Nanobody mutations against a Bacillaceae threonine dehydratase

The target is threonine dehydratase from Bacillaceae, possibly just one domain of it. The nanobody is modelled on a largely helical site that includes a short stretch of loop.

Target sequence: MEYLLKSKSSAIPCLIEADPGSNLYMIRSADTSGQGFNTKEELIQWVEENWNPEDFEDPEELKQAIRRISAD

Starting nanobody: QVQLAETGGGLVQPGGARTLSCAASESVASFKAIGWYRQAPGKPRELVAEIDSDGIKTYGDSLKGRFTISRDNAANTVNLQMNNLAPEDTALYYCNAEVERGWFELEYWGQGTQVTVSS

Predicted structure:
Amino acid sequence: MEYLLKSKSSAIPCLIEADPGSNLYMIRSADTSGQGFNTKEELIQWVEENWNPEDFEDPEELKQAIRRISAD
Amino acid sequence: QVQLAETGGGLVQPGGARTLSCAASESVASFKAIGWYRQAPGKPRELVAEIDSDGIKTYGDSLKGRFTISRDNAANTVNLQMNNLAPEDTALYYCNAEVERGWFELEYWGQGTQVTVSS
Repeated sequence: MEYLLKSKSSAIPCLIEADPGSNLYMIRSADTSGQGFNTKEELIQWVEENWNPEDFEDPEELKQAIRRISAD
Repeated sequence: QVQLAETGGGLVQPGGARTLSCAASESVASFKAIGWYRQAPGKPRELVAEIDSDGIKTYGDSLKGRFTISRDNAANTVNLQMNNLAPEDTALYYCNAEVERGWFELEYWGQGTQVTVSS
């Protein structure tokens, strides 16, 4: 599952990719840097520590993405 | 990572009673909500009962009065007492937890325990 999330500060959207079937967990930040994770909990913790929903055009999109990832 | 493990399922006769238990890997007292959902084949998953961090209980509309949820902080479990069971209560029963983490509200599910009420 991919989530494209537009930040207030960049034309390039942030990306969250979370696919438990292939064990693929990664993000791409607004500066285009990327990082992979071994588990969904590591991805969730990193996003909680490094991204602020208020920096996104639609903070609820980010919150819903993280909730769906946690439930998966 | 929150892990939830359900126990107590099985076969029961109509009119019978059964207690389901959900053990959590983190303190149940700190969850925003924890409770039970059920899903019968071909039906959507529905709320059975939940208890929030203030101890407020919510029950599914048609289940009130027959089912009771309780939280046991010492055992770190949430229990569902089911009375006067009928064939329509046959379902896979899931434990569900809502956990606040910073800006986010996370949701976790157990793998479920089957309750089958014989006709």

Numbering runs sequentially along each chain, not by an antibody scheme. The site lies between target Glu41 and Ala71 and mainly faces the nanobody's third hypervariable loop, CDR3. All structures and effects on binding described here are inferred by computation, not measured. Each mutation is made in the working design, meaning the best nanobody so far.

1. Binder Trp103 rests against Asn52 and Pro53 of the target, so what does W103T do? The modelled interaction gets much weaker. The mutant cannot be placed reliably, perhaps because threonine is too small to replace the broad indole ring.

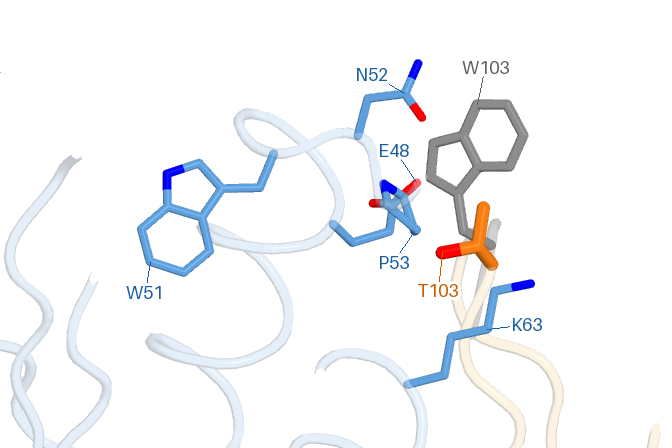
W103T laid onto the earlier pose, with the old side chain gray, the new one orange, and target Glu48, Trp51, Asn52, Pro53 and Lys63 blue. In every panel, a dashed line is a polar contact in that particular model; some don't hold up in repeat predictions, and the text doesn't count them.

2. What follows when E98Y replaces the binder glutamate that forms a salt bridge with target Arg67? The mutant is inferior by the score. Tyr98 finds no steady partner, and binder Glu107 stops packing against Arg67, suggesting that the charge pair helps organize this patch.

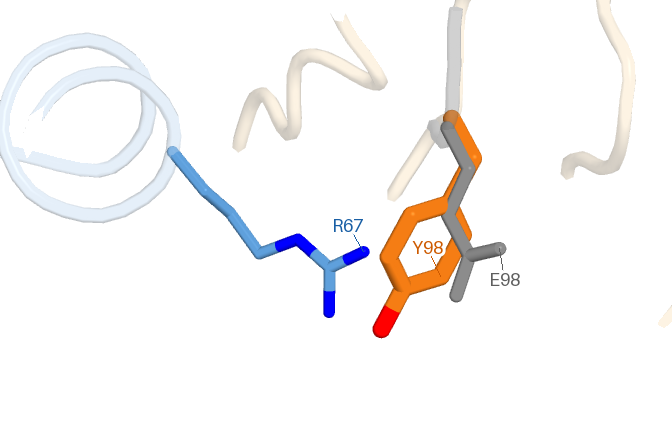
E98Y beside target Arg67.

3. How does W103V fare, with valine replacing the ring on target Asn52 and Pro53? By the score, it is far inferior. No dependable pose emerges, and a small hydrophobic group seems a poor substitute for tryptophan.

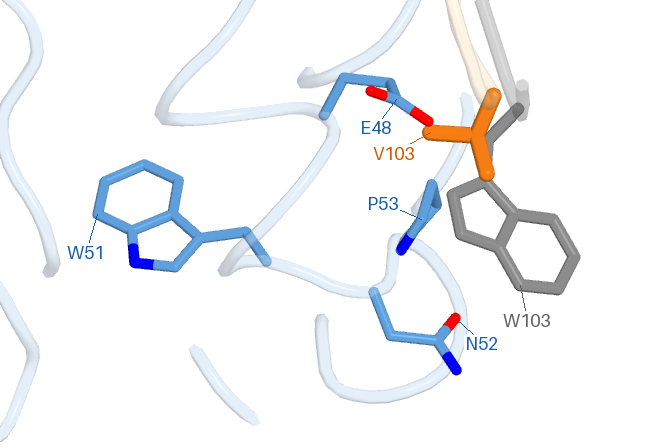
W103V laid onto the earlier pose, near target Glu48, Trp51, Asn52 and Pro53.

4. Binder Glu107 packs against target Arg67 and Ala71, forms a salt bridge with Arg67, and has backbone hydrogen bonds to Ser70 and Ala71. What comes of E107V? The modelled interaction gets stronger, and this mutant becomes the working design. Valine gives up the salt bridge but keeps the packing and hydrogen bonds, so nonpolar contact may matter more here than charge.

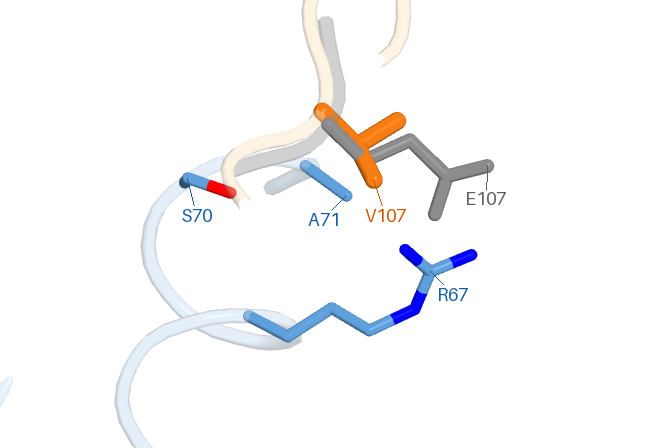
E107V with target Arg67, Ser70 and Ala71.

5. What happens when W103K puts a long, charged side chain where tryptophan meets target Asn52 and Pro53? The result is far inferior by the score. Lys103 touches Pro53 but loses Asn52, probably because a flexible chain covers less of this surface than a flat ring.

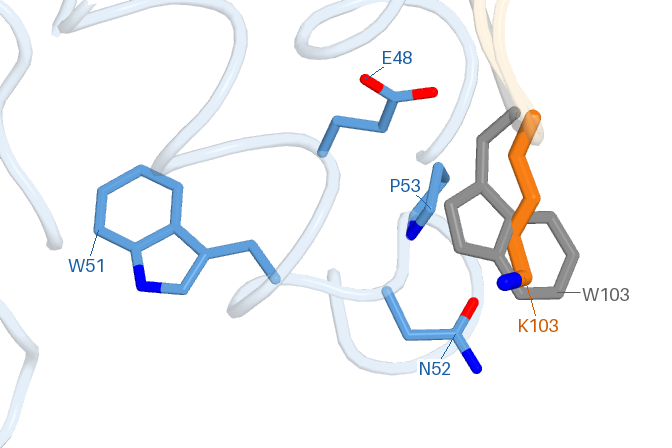
W103K near target Glu48, Trp51, Asn52 and Pro53.

6. Binder Arg101 only grazes target Glu48, so what is the effect of R101G? The modelled interaction weakens sharply, and the mutant has no reliable placement. So light a contact does not explain this, though arginine may support the loop's shape or attract the acidic target from a distance.

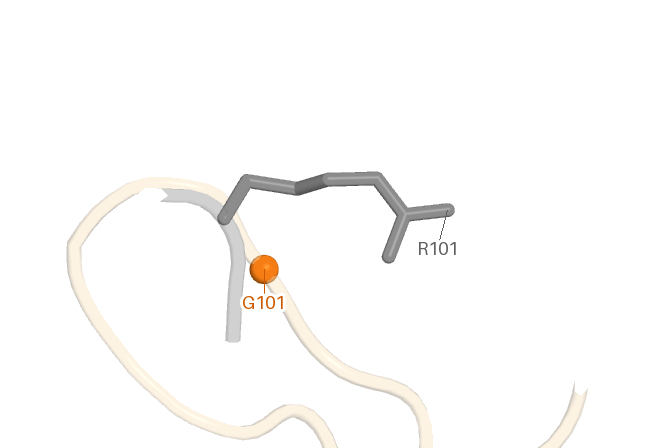
R101G, with no target residue near enough to draw.

7. Binder Leu106 lies against target Ile44 and Ser70. How does its isomer fare in L106I? It is superior by the score and joins E107V in the working design. Ile106 keeps Ile44, while packing against Ser70 passes to binder Val107. Target Ala71 loses its backbone hydrogen bond with Val107 and gains one with binder framework residue Trp109. The altered branching may seat this stretch more snugly.

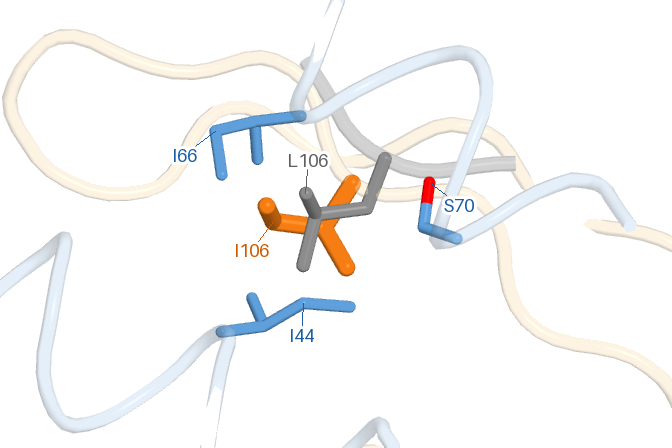
L106I among target Ile44, Ile66 and Ser70.

8. With Ile106 and Val107 in place, binder Trp103 still meets target Asn52 and Pro53, so what does W103V do now? The modelled interaction gets weaker. Val103 retains only Pro53, and binder Phe104 loses target Val47, which suggests that tryptophan also helps position its neighbour.

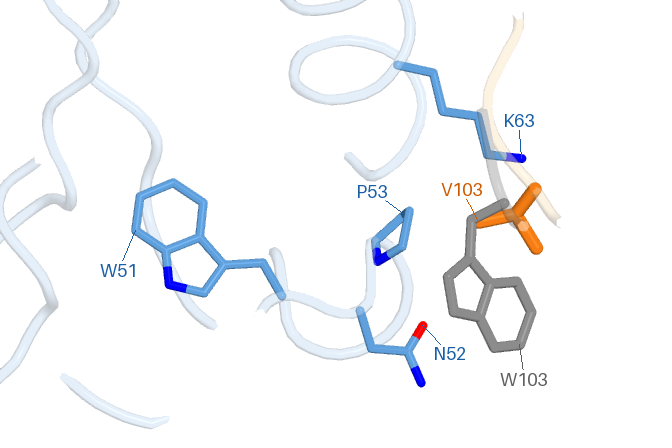
W103V with target Trp51, Asn52, Pro53 and Lys63.

9. Binder Phe104 sits among target Val47, Glu48, Pro53, Leu62, Lys63 and Ile66. How does F104R compare? It proves far inferior by the score. No trustworthy pose is found, plausibly because burying a charge in this largely nonpolar pocket is costly.

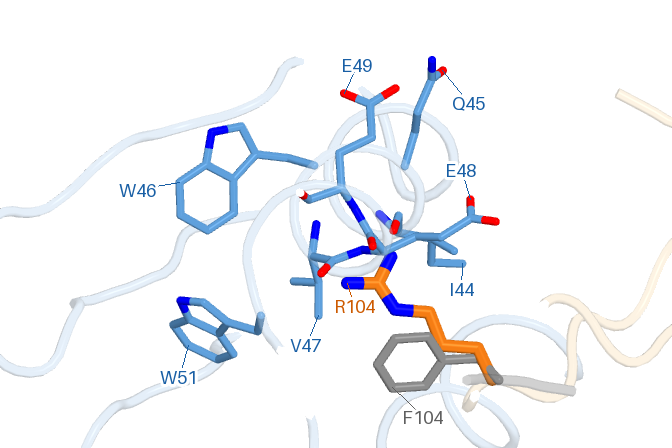
F104R laid onto the earlier pose, near target residues including Ile44, Val47, Glu48 and Trp51.

10. What does V107L change, enlarging the binder residue that touches target Arg67, Ser70 and Ala71? The two designs are about level by the score, and valine stays. Leu107 loses Arg67 but keeps the other contacts, while binder Trp109 gains a hydrogen bond to the Ser70 backbone. These changes may cancel out.

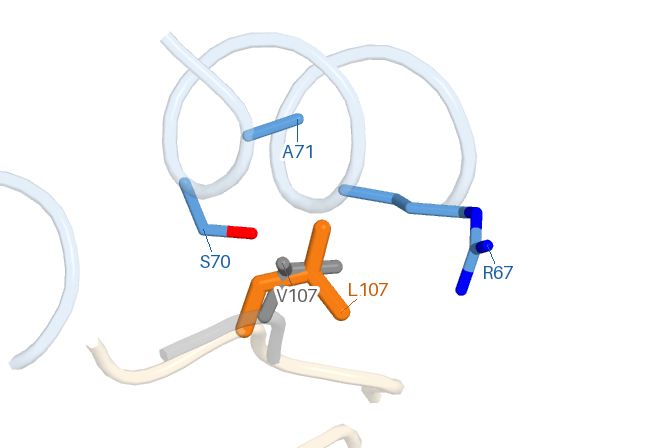
V107L against target Arg67, Ser70 and Ala71.

11. Binder Gly102 just brushes target Glu48, so what happens when G102Y adds a ring? The modelled interaction becomes much weaker. With no reliable pose, contacts cannot explain why, but the loop may need glycine's small size or backbone freedom.

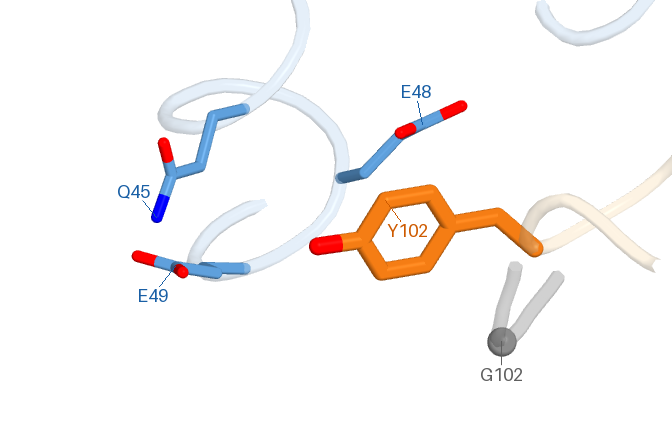
G102Y near target Gln45, Glu48 and Glu49.

12. How does F104L fare, trading the ring in the target's pocket around Val47, Leu62 and Ile66 for an aliphatic group? The mutant is inferior by the score. Leu104 reaches only Glu48 and Ile66. Binder Trp103 leaves target Asn52, packs against Val47 and Glu48, and hydrogen bonds to the Glu48 backbone, apparently without making up for an underfilled pocket.

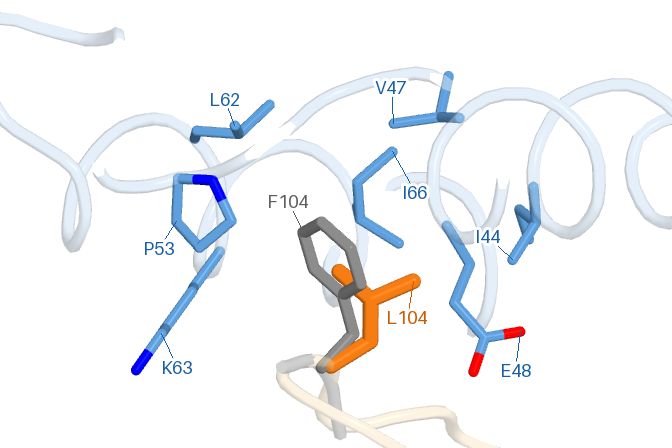
F104L among target Ile44, Val47, Glu48, Pro53, Leu62, Lys63 and Ile66.

13. What results from R101N, which puts a neutral amide in place of the arginine skimming target Glu48? The modelled interaction is much weaker, and the pose is uncertain. Polarity alone seems not to replace arginine's length or charge.

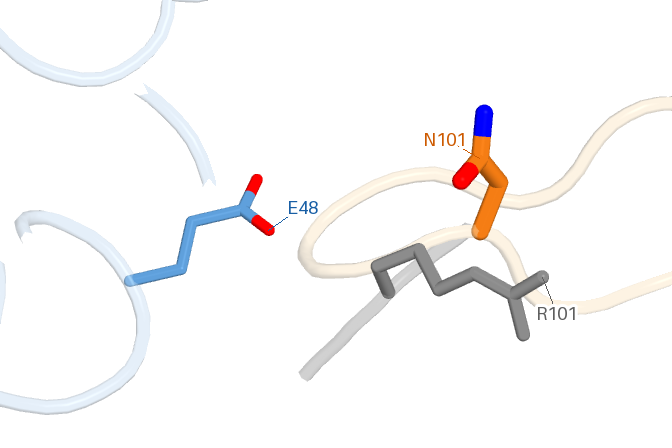
R101N beside target Glu48.

14. F104Y adds a hydroxyl to the binder ring lodged by target Val47, Pro53 and Leu62. What is its effect? By the score, the mutant is far inferior. It cannot be positioned with confidence, perhaps because the pocket offers the hydroxyl neither room nor a hydrogen bond partner.

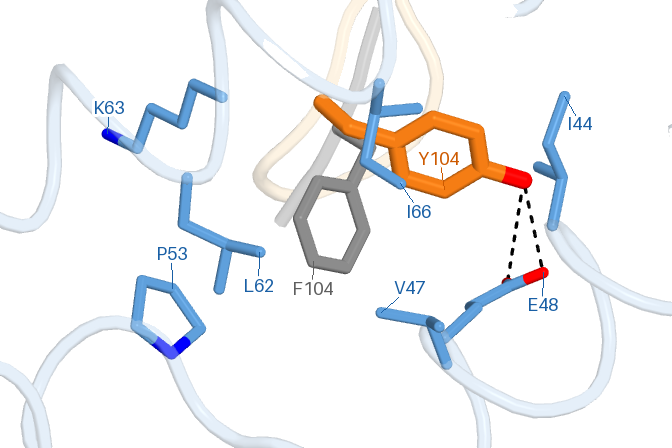
F104Y with target Ile44, Val47, Glu48, Pro53, Leu62, Lys63 and Ile66.

15. How does V107T turn out, given that threonine is shaped like the valine lying against target Arg67, Ser70 and Ala71? The modelled interaction weakens greatly, leaving no dependable pose. A hydroxyl close to the backbone may disturb packing where valine, leucine and even glutamate present hydrocarbon.

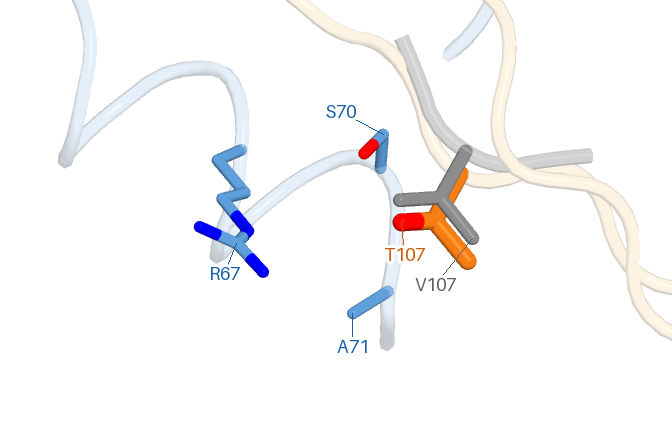
V107T near target Arg67, Ser70 and Ala71.

16. Binder Glu98 still pairs with target Arg67, so what does E98Y do alongside Ile106 and Val107? This mutant is inferior by the score. Tyr98 now packs against Arg67, but binder Val107 loses that contact, and the ring seems not to repay the lost salt bridge.

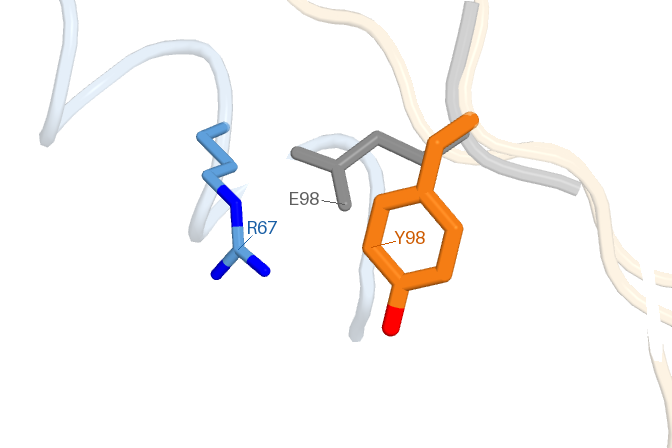
E98Y with target Arg67.

17. Binder Glu105, which began in a salt bridge with target Arg67, now only brushes Arg67 and Ser70. What does shortening it through E105D do? The modelled interaction is essentially unchanged, and glutamate stays. Asp105 makes the same faint contacts, so length probably matters little here.

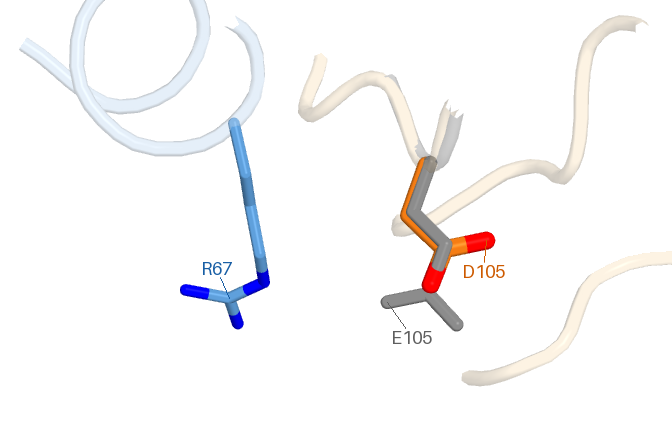
E105D beside target Arg67.

18. What happens when R101A trims the arginine at the edge of target Glu48 to a methyl group? The mutant is far inferior by the score and has no reliable pose. Since alanine fares like glycine and asparagine, arginine's charge or reach may be the missing ingredient, although the contacts do not show how.

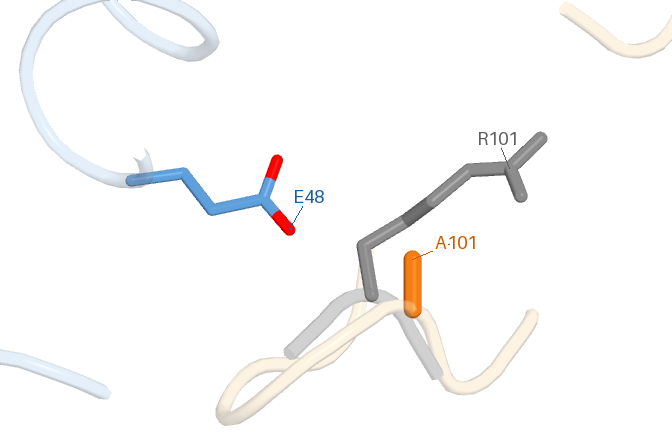
R101A near target Glu48.

The best design overall carries L106I and E107V. It is superior to the starting nanobody by the score, and its interface is predicted with moderate confidence.

Final nanobody: QVQLAETGGGLVQPGGARTLSCAASESVASFKAIGWYRQAPGKPRELVAEIDSDGIKTYGDSLKGRFTISRDNAANTVNLQMNNLAPEDTALYYCNAEVERGWFEIVYWGQGTQVTVSS

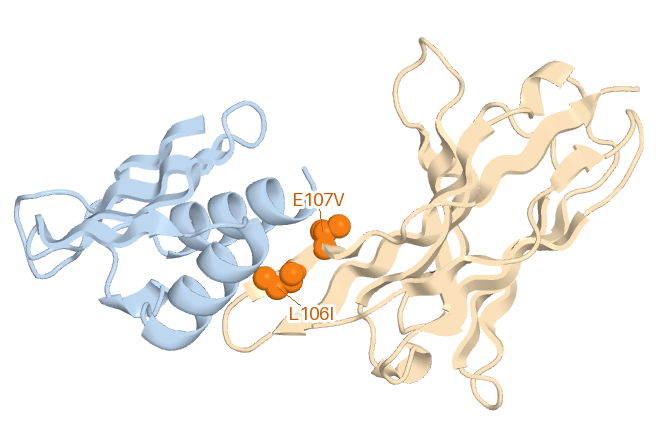
The whole final complex, with the target pale blue, the binder pale orange, and the L106I and E107V side chains as orange spheres.

The predictions favor a binder with an aromatic pair in CDR3: Trp103 over target Asn52 and Pro53, and Phe104 in the pocket around Val47, Leu62 and Ile66. Beside these they favor Ile106 against target Ile44, a nonpolar valine or leucine at 107 against Ser70 and Ala71, and acidic Glu98 paired with Arg67. Binder Trp109 adds a hydrogen bond to the target backbone, and position 105 accepts either acidic residue.

They also favor keeping binder Arg101 and Gly102, however little these touch the target. The changes to avoid, by the same predictions, are small or flexible replacements for Trp103, a smaller, charged or hydroxyl-bearing side chain at 104, threonine at 107 and tyrosine at 98.